These are the two chains to keep in view, first the target, a winged helix-turn-helix domain-containing protein from Negativibacillus, then the 63-residue minibinder it all starts from.

Target: MEQQPLSYRMQVKICRGDKFFGPGVAQLLLLIDQYHSLQKATEQMHIAYSKAWRILREAERNIGVEIIRKKVGGAGGGGSELTDEGRDYLQRYLAFEKEVRQEADRLFAKYFLEVPDPQAHQDET
Starting binder: PSPEEILDRELERKLEELKRELREAGTYDEDAVYDAKDEILEAYEREFGGDGIFGAAYEDEDF

Structure prediction before any mutation:
């Protein structure tokens, strides 16, 4: 009776033993880059400031460099921005995740989906 | 309560104390309050080290 198409779910997380950089960290950094504010980024993700802070400290510890720095003296105060190193690591993660997902999509289709005839019926596929 | 909830409550408590002190001194400054968030969390990190609240692996799968 279920008519939902077959699909898969996957998340890519960078680890040193425990994880320290997954999709949520990537999203947090993208939002910081957009808003120039850790506070605003956490509001958009609906997470506590202290949670985001701890997660970023863990990422910095595992990467070995600062990925966020204070943007002091700006209008409104309290701003944050990505370091060059943080932006580089974020871009590497995004590229890695994208290529892994592209390959996973191809493999999923290969092993779990047959490519239907494009002219096949729209009501039972 | 979760470690993140405990830490967030402590941060909020310390920030409200700071705001009260700044108002009483007539020196309230929103930038000073924003800057204090990270200082407070750094102090807790130093006090607890890598154990306890700051040493626990975060459990949110998405991060």
């Amino acid at each position: 009776m279920e008519q939902q198409p077959l699909s898969y779910r996957m998340q890519v997380k960078i680890c040193r033993g425990d994880k320290f950089f997954g999709p949520g960290v990537a999203q947090l950094l993208l939002l910081i880059d957009q808003y120039h504010s850790l506070q605003k980024a956490t509001e958009q993700m609906h997470i506590a400031y202290s949670k985001a802070w701890r997660i970023l400290r863990e990422a910095e510890r595992n990467i070995g460099v600062e990925i966020i720095r204070k943007k002091v003296g700006g209008a409104g105060g309290g701003g944050s921005e990505l370091t060059d190193e943080g932006r580089d690591y974020l871009q590497r993660y995004l590229a890695f995740e994208k290529e892994v997902r592209q390959e996973a999509d191809r493999l999923f289709a290969k092993y779990f989906l047959e490519v239907p005839d494009p002219q096949a019926h729209q009501d039972e596929t | 309560p979760s470690p993140e909830e405990i830490l967030d409550r402590e941060l909020e408590r310390k920030l409200e104390e700071l705001k009260r002190e700044l108002r009483e001194a007539g020196t309230y400054d929103e930038d000073a309050v924003y800057d204090a968030k990270d200082e407070i969390l750094e102090a807790y990190e130093r006090e607890f080290g890598g154990d306890g609240i700051f040493g626990a692996a975060y459990e949110d799968e998405d991060f």

Nobody has measured affinity for any of these binders: the structures and the stronger-or-weaker calls below are all computed.

The site on the target mixes two characters. One part is greasy, with Val25, Met45, Ile47 and Ile55 close to Gly24. The other is aromatic and strongly basic, with Tyr49 and Trp53 among Lys51, Arg54, Arg57, Arg61 and Lys70. The starting binder meets it with three helices and a C-terminal tail. Its Leu41 sits against target Tyr49, Ser50 and Trp53, several acidic side chains face the basic residues, and Phe63, at the very end, lies in the greasy part. Each candidate below is compared with the current lead, which at first is this starting design.

The E45D, A57N variant of this binder is predicted to be weaker than the current lead, so neither change is kept. Glu45, on helix 2, lies against target Trp53 and forms salt bridges with Arg57 and Arg61. Ala57, on helix 3, touches target Asp18. Aspartate keeps the charge on a shorter side chain, and asparagine puts a polar group where a small methyl was. The model gives no dependable pose for the pair, so the contacts don't say which change matters.

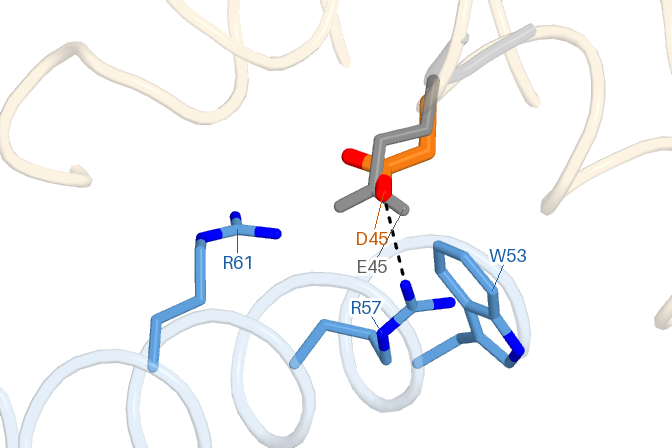
E45D on the binder, old side chain in gray and new one in orange, with target Trp53, Arg57 and Arg61 in blue. Each close-up shows one of several predicted models, with close polar atoms joined by dashes; some don't hold up in repeat predictions, and the text doesn't count them.

The L7F variant — drop; it is predicted to bind the target worse. Leu7 is on helix 1, resting on target Ser50. Phenylalanine is also greasy, but bulkier and aromatic. Without a trustworthy pose for this candidate, the contacts leave the result unexplained. Leu7 stays in the lead.

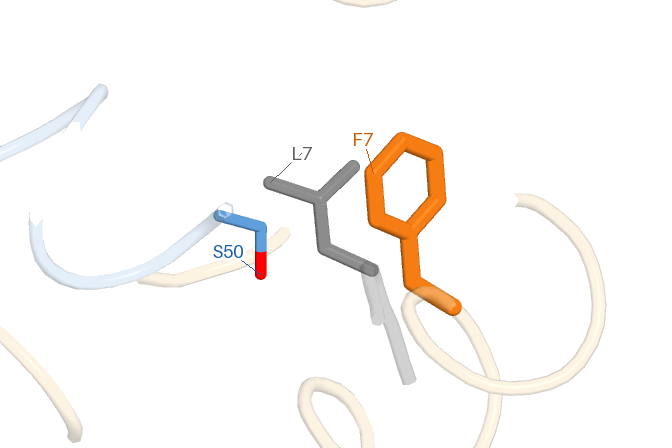
L7F on the binder, shown with target Ser50.

Next entry — E42S, F54M, D62R, binder against the target: a predicted improvement on the current lead. All three changes carry forward. Ser42 still touches target Trp53, as Glu42 did. Met54 gives up Phe54's contact with Trp53 but stays on Arg54 and adds a backbone hydrogen bond to it. In the tail, Asp62 had hydrogen-bonded to target Gln11; Arg62 instead reaches Met45, packing on it and hydrogen-bonding to its backbone, while the backbone pairing with Gly24 survives. That new hold on Met45 may help, but three changes arrive together and none can be credited alone.

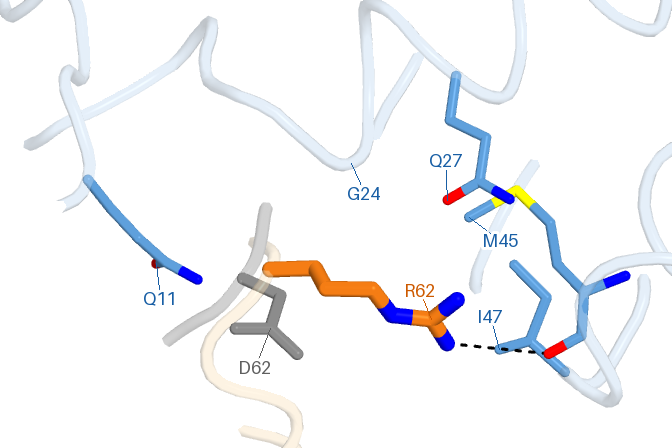
D62R on the binder, with target Gln11, Gly24, Gln27, Met45 and Ile47.

What the Y58W, E61W variant does to binding, relative to the current lead, is reduce it, according to the prediction. Tyr58, on helix 3, packs on target Lys51 in the lead; Trp58 moves to Lys19, Phe20 and Glu58. In the tail, Glu61 has a backbone hydrogen bond to Lys13, and Trp61 has one to Gln11 instead, with some packing there. Helix 1 also loses the salt bridge between Glu4 and target Arg54. Two large aromatics find plenty to touch, so the contacts don't really explain the drop. Both changes are discarded.

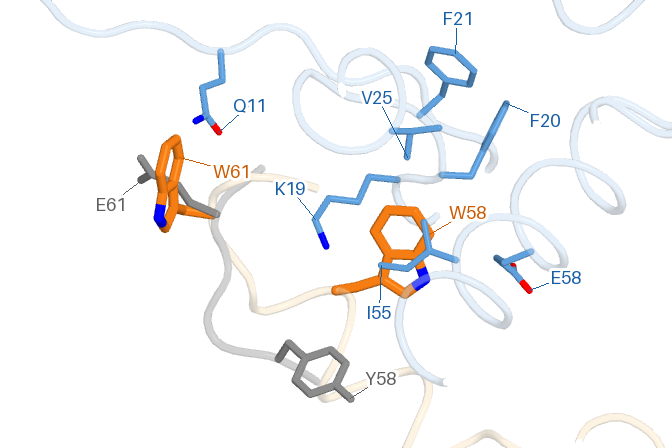
Y58W and E61W, with the old binder laid onto the new pose, near target Gln11, Lys19, Phe20, Phe21, Val25, Ile55 and Glu58.

The L41A variant of this binder is predicted to be far weaker than the current lead. Leu41 sits mid-helix 2, against target Tyr49, Ser50 and Trp53. Alanine keeps the nonpolar character but removes most of the side chain, and the model no longer settles on a pose. As this is a single change, the loss belongs to position 41. Probably the small methyl leaves the two aromatics poorly covered. Leu41 stays.

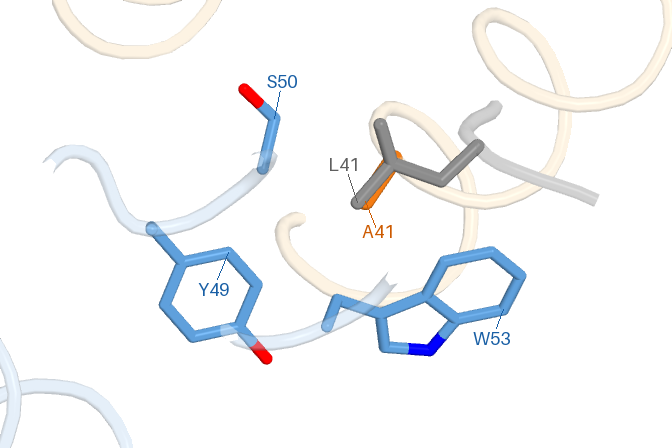
L41A on the binder, facing target Tyr49, Ser50 and Trp53.

The E30S, L41F, R62W variant — drop; it is predicted to bind the target much worse. Glu30, at the start of helix 2, touches target Gly77; Leu41 covers Tyr49, Ser50 and Trp53; Arg62 holds Gly24 and Met45. The candidate has no reliable pose, and three changes share the blame. Phenylalanine is larger than leucine, so excess bulk at 41 is one possible reason. None of the three is carried forward.

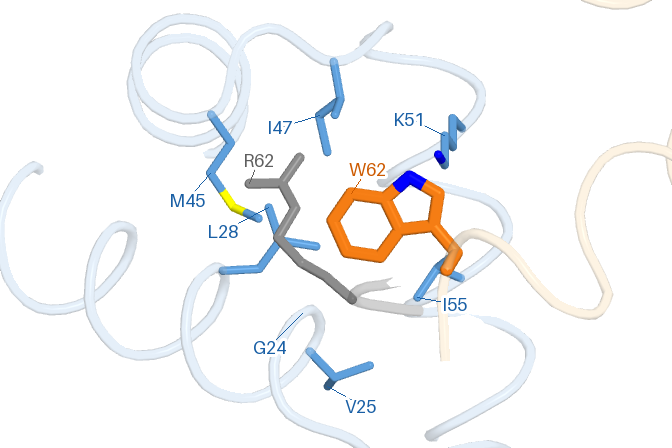
R62W, with the variant laid onto the earlier design's pose, near target Gly24, Val25, Leu28, Met45, Ile47, Lys51 and Ile55.

Next entry — D8N, D38W, F63L, binder against the target: a large predicted regression from the current lead. Asp8 hydrogen-bonds to target Ser50, and Asp38 to Trp53. Phe63 fills the greasy part of the site, touching Val25, Leu28, Met45, Ile47 and Ile55 among others. The candidate removes two negative charges from a binder facing a basic surface and trades an aromatic ring for a smaller side chain. Any of these could hurt, and the unsettled pose can't separate them. The lead is unchanged.

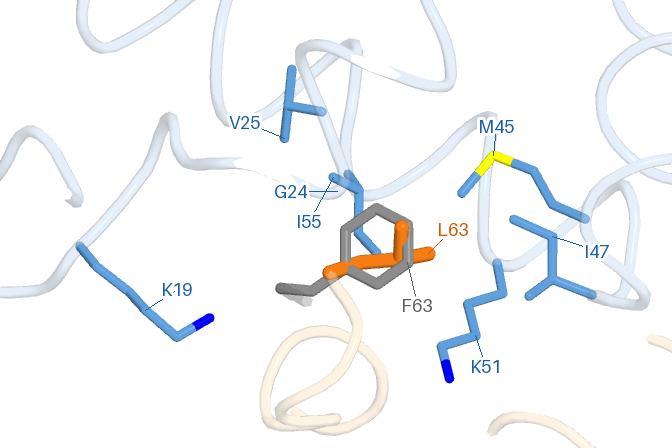
F63L on the binder, with target Lys19, Gly24, Val25, Met45, Ile47, Lys51 and Ile55.

What the Y34F variant does to binding, relative to the current lead, is reduce it, again by prediction. Tyr34, on helix 2, packs on target Lys70 and Gly78. Phe34 keeps Lys70 and shifts from Gly78 to Gly79, so the packing hardly changes. The only difference between the two side chains is the hydroxyl, and losing that polar group beside a lysine and a glycine loop is the likeliest reason. Tyr34 is retained.

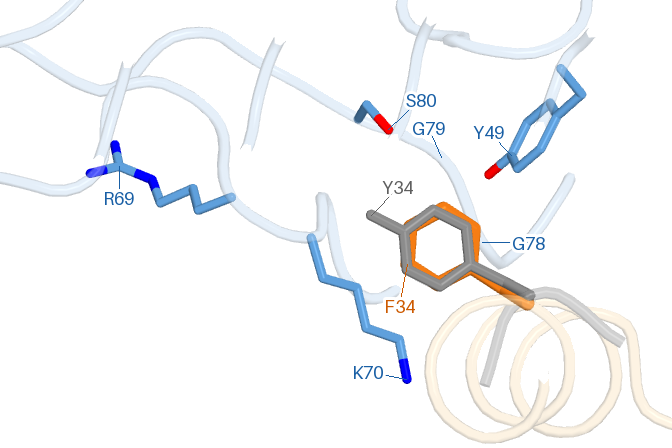
Y34F on the binder, beside target Tyr49, Arg69, Lys70, Gly78, Gly79 and Ser80.

The L41M, M54Y, F63V variant of this binder is predicted to be far weaker than the current lead. Leu41 and Phe63 are two greasy contacts in separate parts of the site, and Met54 packs on target Arg54. Methionine is a flexible stand-in for leucine, while valine is much smaller than phenylalanine and has no ring. Lost bulk at 63 may well contribute, but the changes come as a set and the model offers no firm pose. All three are dropped.

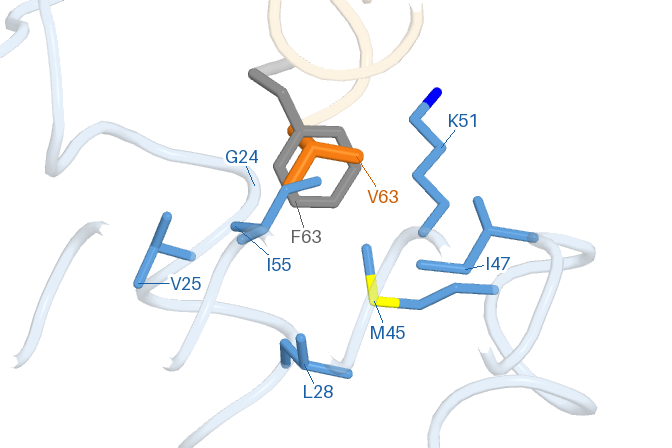
F63V on the binder, with target Gly24, Val25, Leu28, Met45, Ile47, Lys51 and Ile55.

The Y58L variant — no gain, no loss in predicted binding. Tyr58 packs on target Lys51; Leu58 packs on Glu58 instead and forms a backbone hydrogen bond to Lys19. Elsewhere, binder Glu4 picks up a contact with Lys51, while Arg62 loses its hydrogen bond to the backbone of Met45. These small trades seem to balance, which suggests that neither the ring nor the hydroxyl is essential at 58. The lead keeps its tyrosine.

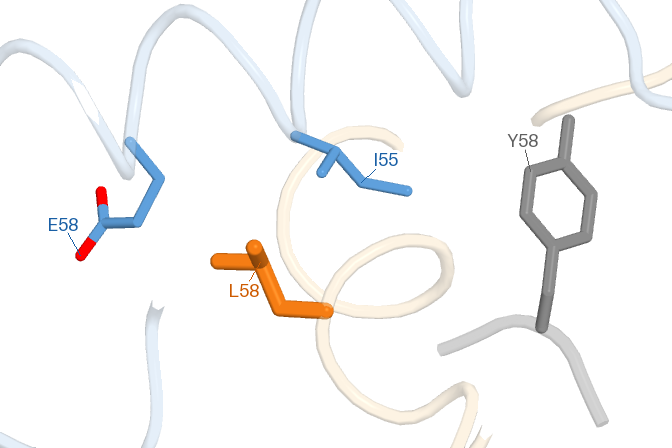
Y58L, with the old binder laid onto the new pose, near target Ile55 and Glu58.

Next entry — Y34Q, R62L, binder against the target: a large predicted regression from the current lead. Glutamine is polar like tyrosine but has no ring to lay on target Lys70 and Gly78. Leucine at 62 can't make the side-chain hydrogen bond that Arg62 makes to the backbone of Met45. Either loss could matter, and with no solid pose they can't be told apart. Neither change is adopted.

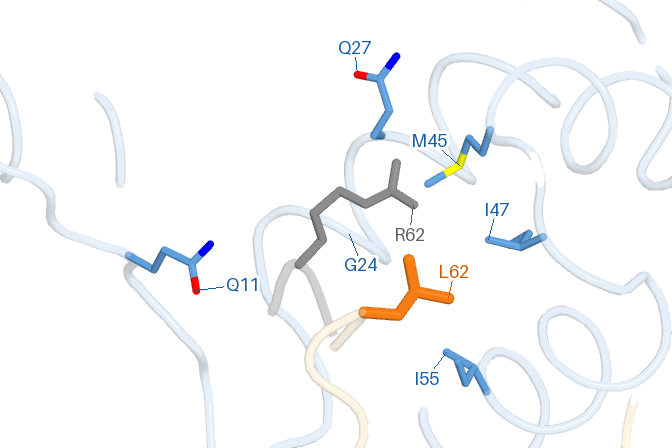
R62L on the binder, with target Gln11, Gly24, Gln27, Met45, Ile47 and Ile55.

What the E4A, L41V, Y58I variant does to binding, relative to the current lead, is reduce it severely in the model. Alanine at 4 ends the salt bridge between Glu4 and target Arg54. Valine at 41 is a little smaller than leucine, against the same Tyr49, Ser50 and Trp53. Isoleucine replaces Tyr58 near Lys51. The shortfall in size at 41 is a reasonable suspect, though the bundle proves nothing about any one change. The lead stands as it was.

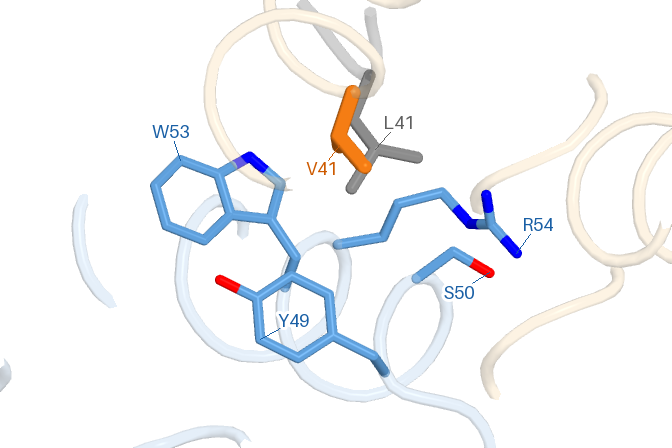
L41V on the binder, with target Tyr49, Ser50, Trp53 and Arg54.

The K37P, R62K variant of this binder is predicted to be far weaker than the current lead. Lys37 is inside helix 2, hydrogen-bonded to target Gln39 and packed on Tyr49. Proline disrupts helices when placed mid-helix, and this helix also carries Tyr34, Asp38 and Leu41, so that is the likely main problem. R62K keeps the positive charge, and its own effect can't be read here. Both are rejected.

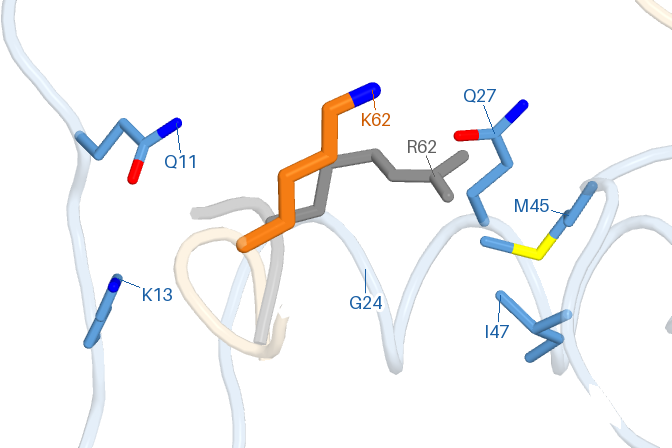
R62K on the binder, with target Gln11, Lys13, Gly24, Gln27, Met45 and Ile47.

The L7F, L11F variant — keeper; it is predicted to bind the target better. In the lead, the two helix 1 leucines make only marginal contact. Phe7 now packs on target Ser50 and Arg54, and Phe11 on Tyr49 and Ser50. The larger aromatic side chains probably cover more of the surface. L7F alone looked worse on the starting design, so its value seems to depend on its partner, on the changes made since, or on both. Both phenylalanines join the lead.

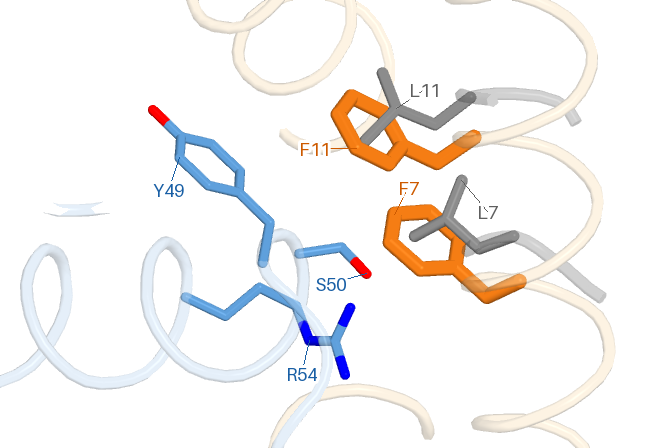
L7F and L11F on the binder, with target Tyr49, Ser50 and Arg54.

Next entry — E4S, A43E, G55K, binder against the target: a predicted improvement on the current lead. Ser4 swaps the salt bridge to target Arg54 for a hydrogen bond. Position 43 has no steady target contact before or after. Lys55, on helix 3, replaces a glycine that touched nothing; it forms a salt bridge with target Asp18 and packs on Glu58, though it also sits near the like-charged Arg61. Opposite charges meeting at Asp18 and Glu58 are a plausible source of the gain, but the three changes aren't separated. All are carried forward.

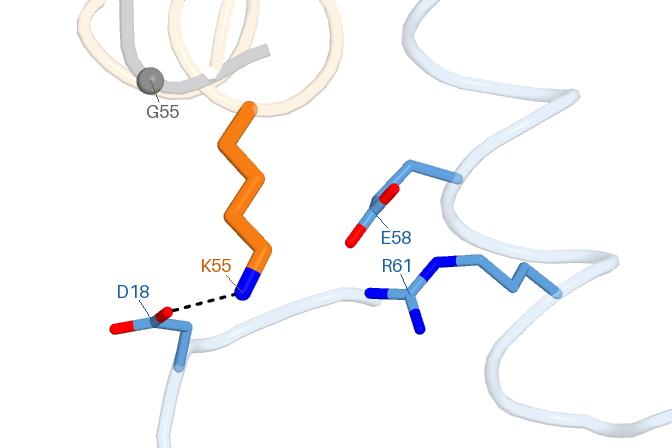
G55K, with the old binder laid onto the new pose, near target Asp18, Glu58 and Arg61.

What the D8T, F11I, F63P variant does to binding, relative to the current lead, is reduce it drastically, as predicted. Asp8 has a salt bridge with target Arg54 and a hydrogen bond to Ser50; threonine has no charge to offer the arginine. Isoleucine takes the ring away from Tyr49, and proline takes it away from the greasy residues around Phe63. Each is a believable loss, but the model finds no stable arrangement that would rank them. All three are left out.

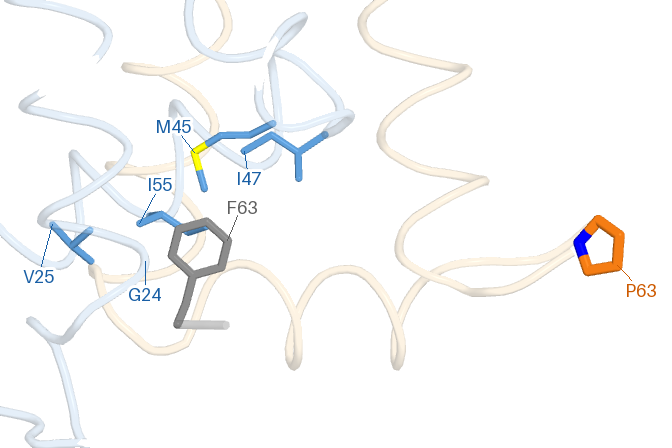
F63P, with the variant laid onto the earlier design's pose, near target Gly24, Val25, Met45, Ile47 and Ile55.

The E45V variant of this binder is predicted to be stronger than the current lead. Glu45 packs on target Trp53 and Arg57 and has a salt bridge with Arg57. Val45 keeps only the Trp53 contact, while neighboring Asp38 gains a salt bridge with Arg57. A nonpolar side chain probably suits the tryptophan better, and the arginine still has an acidic partner. This is a single change, so the gain is its own, and Val45 enters the lead.

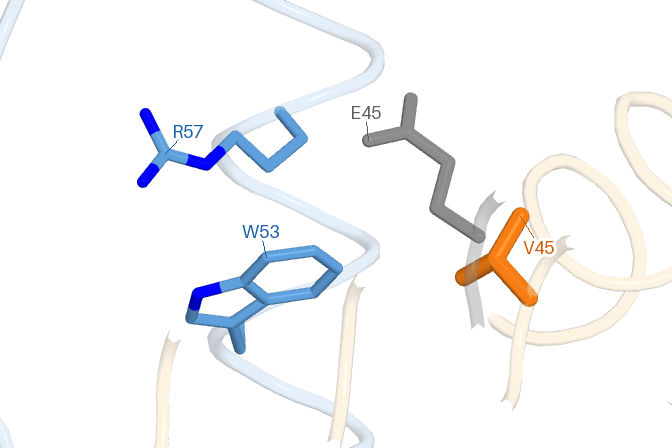
E45V on the binder, with target Trp53 and Arg57.

The E12D, D35T, F63H variant — drop; it is predicted to bind the target far worse. Glu12 barely reaches target Tyr49. Asp35 has a salt bridge with Lys70, which uncharged threonine can't replace. Histidine keeps a ring at 63 but is more polar than phenylalanine, a poor match for Val25, Met45, Ile47 and Ile55. The last two changes are the likelier culprits, though the pose is too uncertain to confirm it. The lead doesn't move.

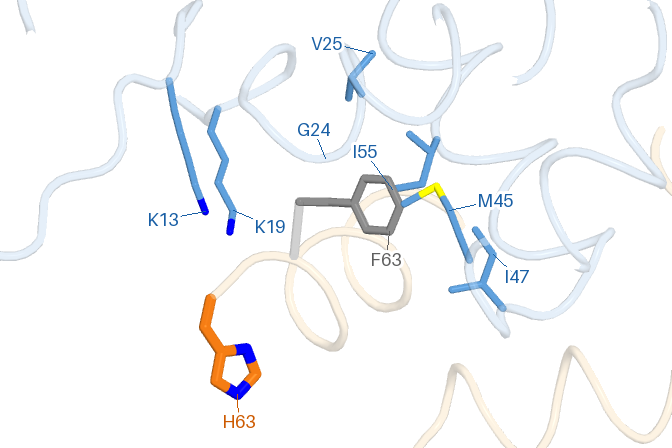
F63H, with the variant laid onto the earlier design's pose, near target Lys13, Lys19, Gly24, Val25, Met45, Ile47 and Ile55.

Next entry — R62Y, binder against the target: no predicted change from the current lead. Arg62 hydrogen-bonds to the backbone of target Met45 but sits near the like-charged Lys51. Tyr62 packs on Pro23, Gly24, Gln27 and Met45 and hydrogen-bonds to Gln27, and the backbone pairing with Gly24 remains. One set of contacts seems to pay for the other. The lead keeps Arg62.

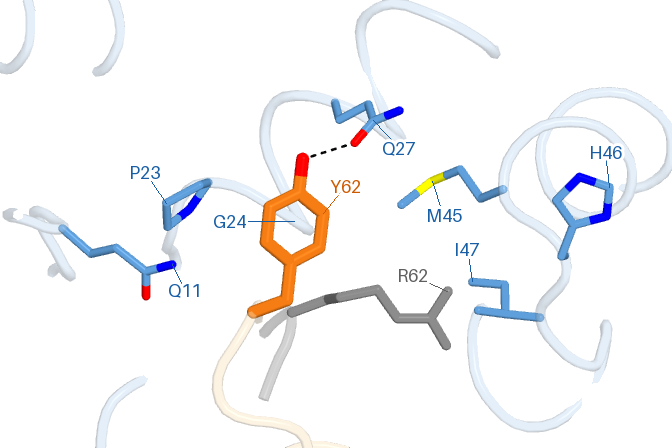
R62Y on the binder, with target Gln11, Pro23, Gly24, Gln27, Met45, His46 and Ile47.

That leaves the E45V design as the best overall, predicted to bind far more strongly than the starting one. It carries E4S, L7F, L11F, E42S, A43E, E45V, F54M, G55K and D62R.

Final binder: PSPSEIFDREFERKLEELKRELREAGTYDEDAVYDAKDEILSEYVREFGGDGIMKAAYEDERF

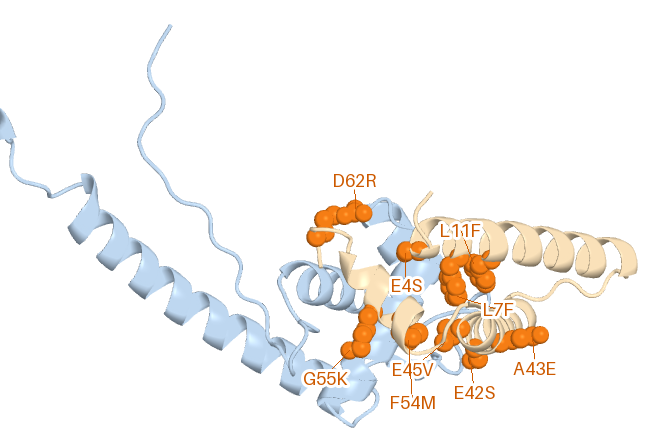
The whole final complex, target in pale blue and binder in pale orange, with the side chains that differ from the start as orange spheres.

So what do the predictions favor against this target? First, leucine at 41, over Tyr49, Ser50 and Trp53. Alanine alone is costly there, and phenylalanine, methionine and valine all appear in much weaker candidates, though always with other changes. Second, phenylalanine at 63, in the greasy area around Val25, Met45, Ile47 and Ile55. Leucine, valine, proline and histidine all coincide with large losses, again never tested alone.

Position 34 favors tyrosine, with both its ring and its hydroxyl. Position 45 favors nonpolar valine against Trp53. Phenylalanines at 7 and 11 look good as a pair, but don't count on L7F by itself. Keep acids at 8, 35 and 38, facing Arg54, Lys70 and Arg57; candidates that remove them do badly, though always in combination. Lysine at 55, opposite Asp18, is promising but not isolated.

Positions 58 and 62 are more forgiving: leucine matches tyrosine at 58, and tyrosine matches arginine at 62. Above all, avoid shrinking Leu41, and be wary of proline inside helix 2, of losing the greasy ring at 63, and of stripping negative charge that faces the target's basic residues.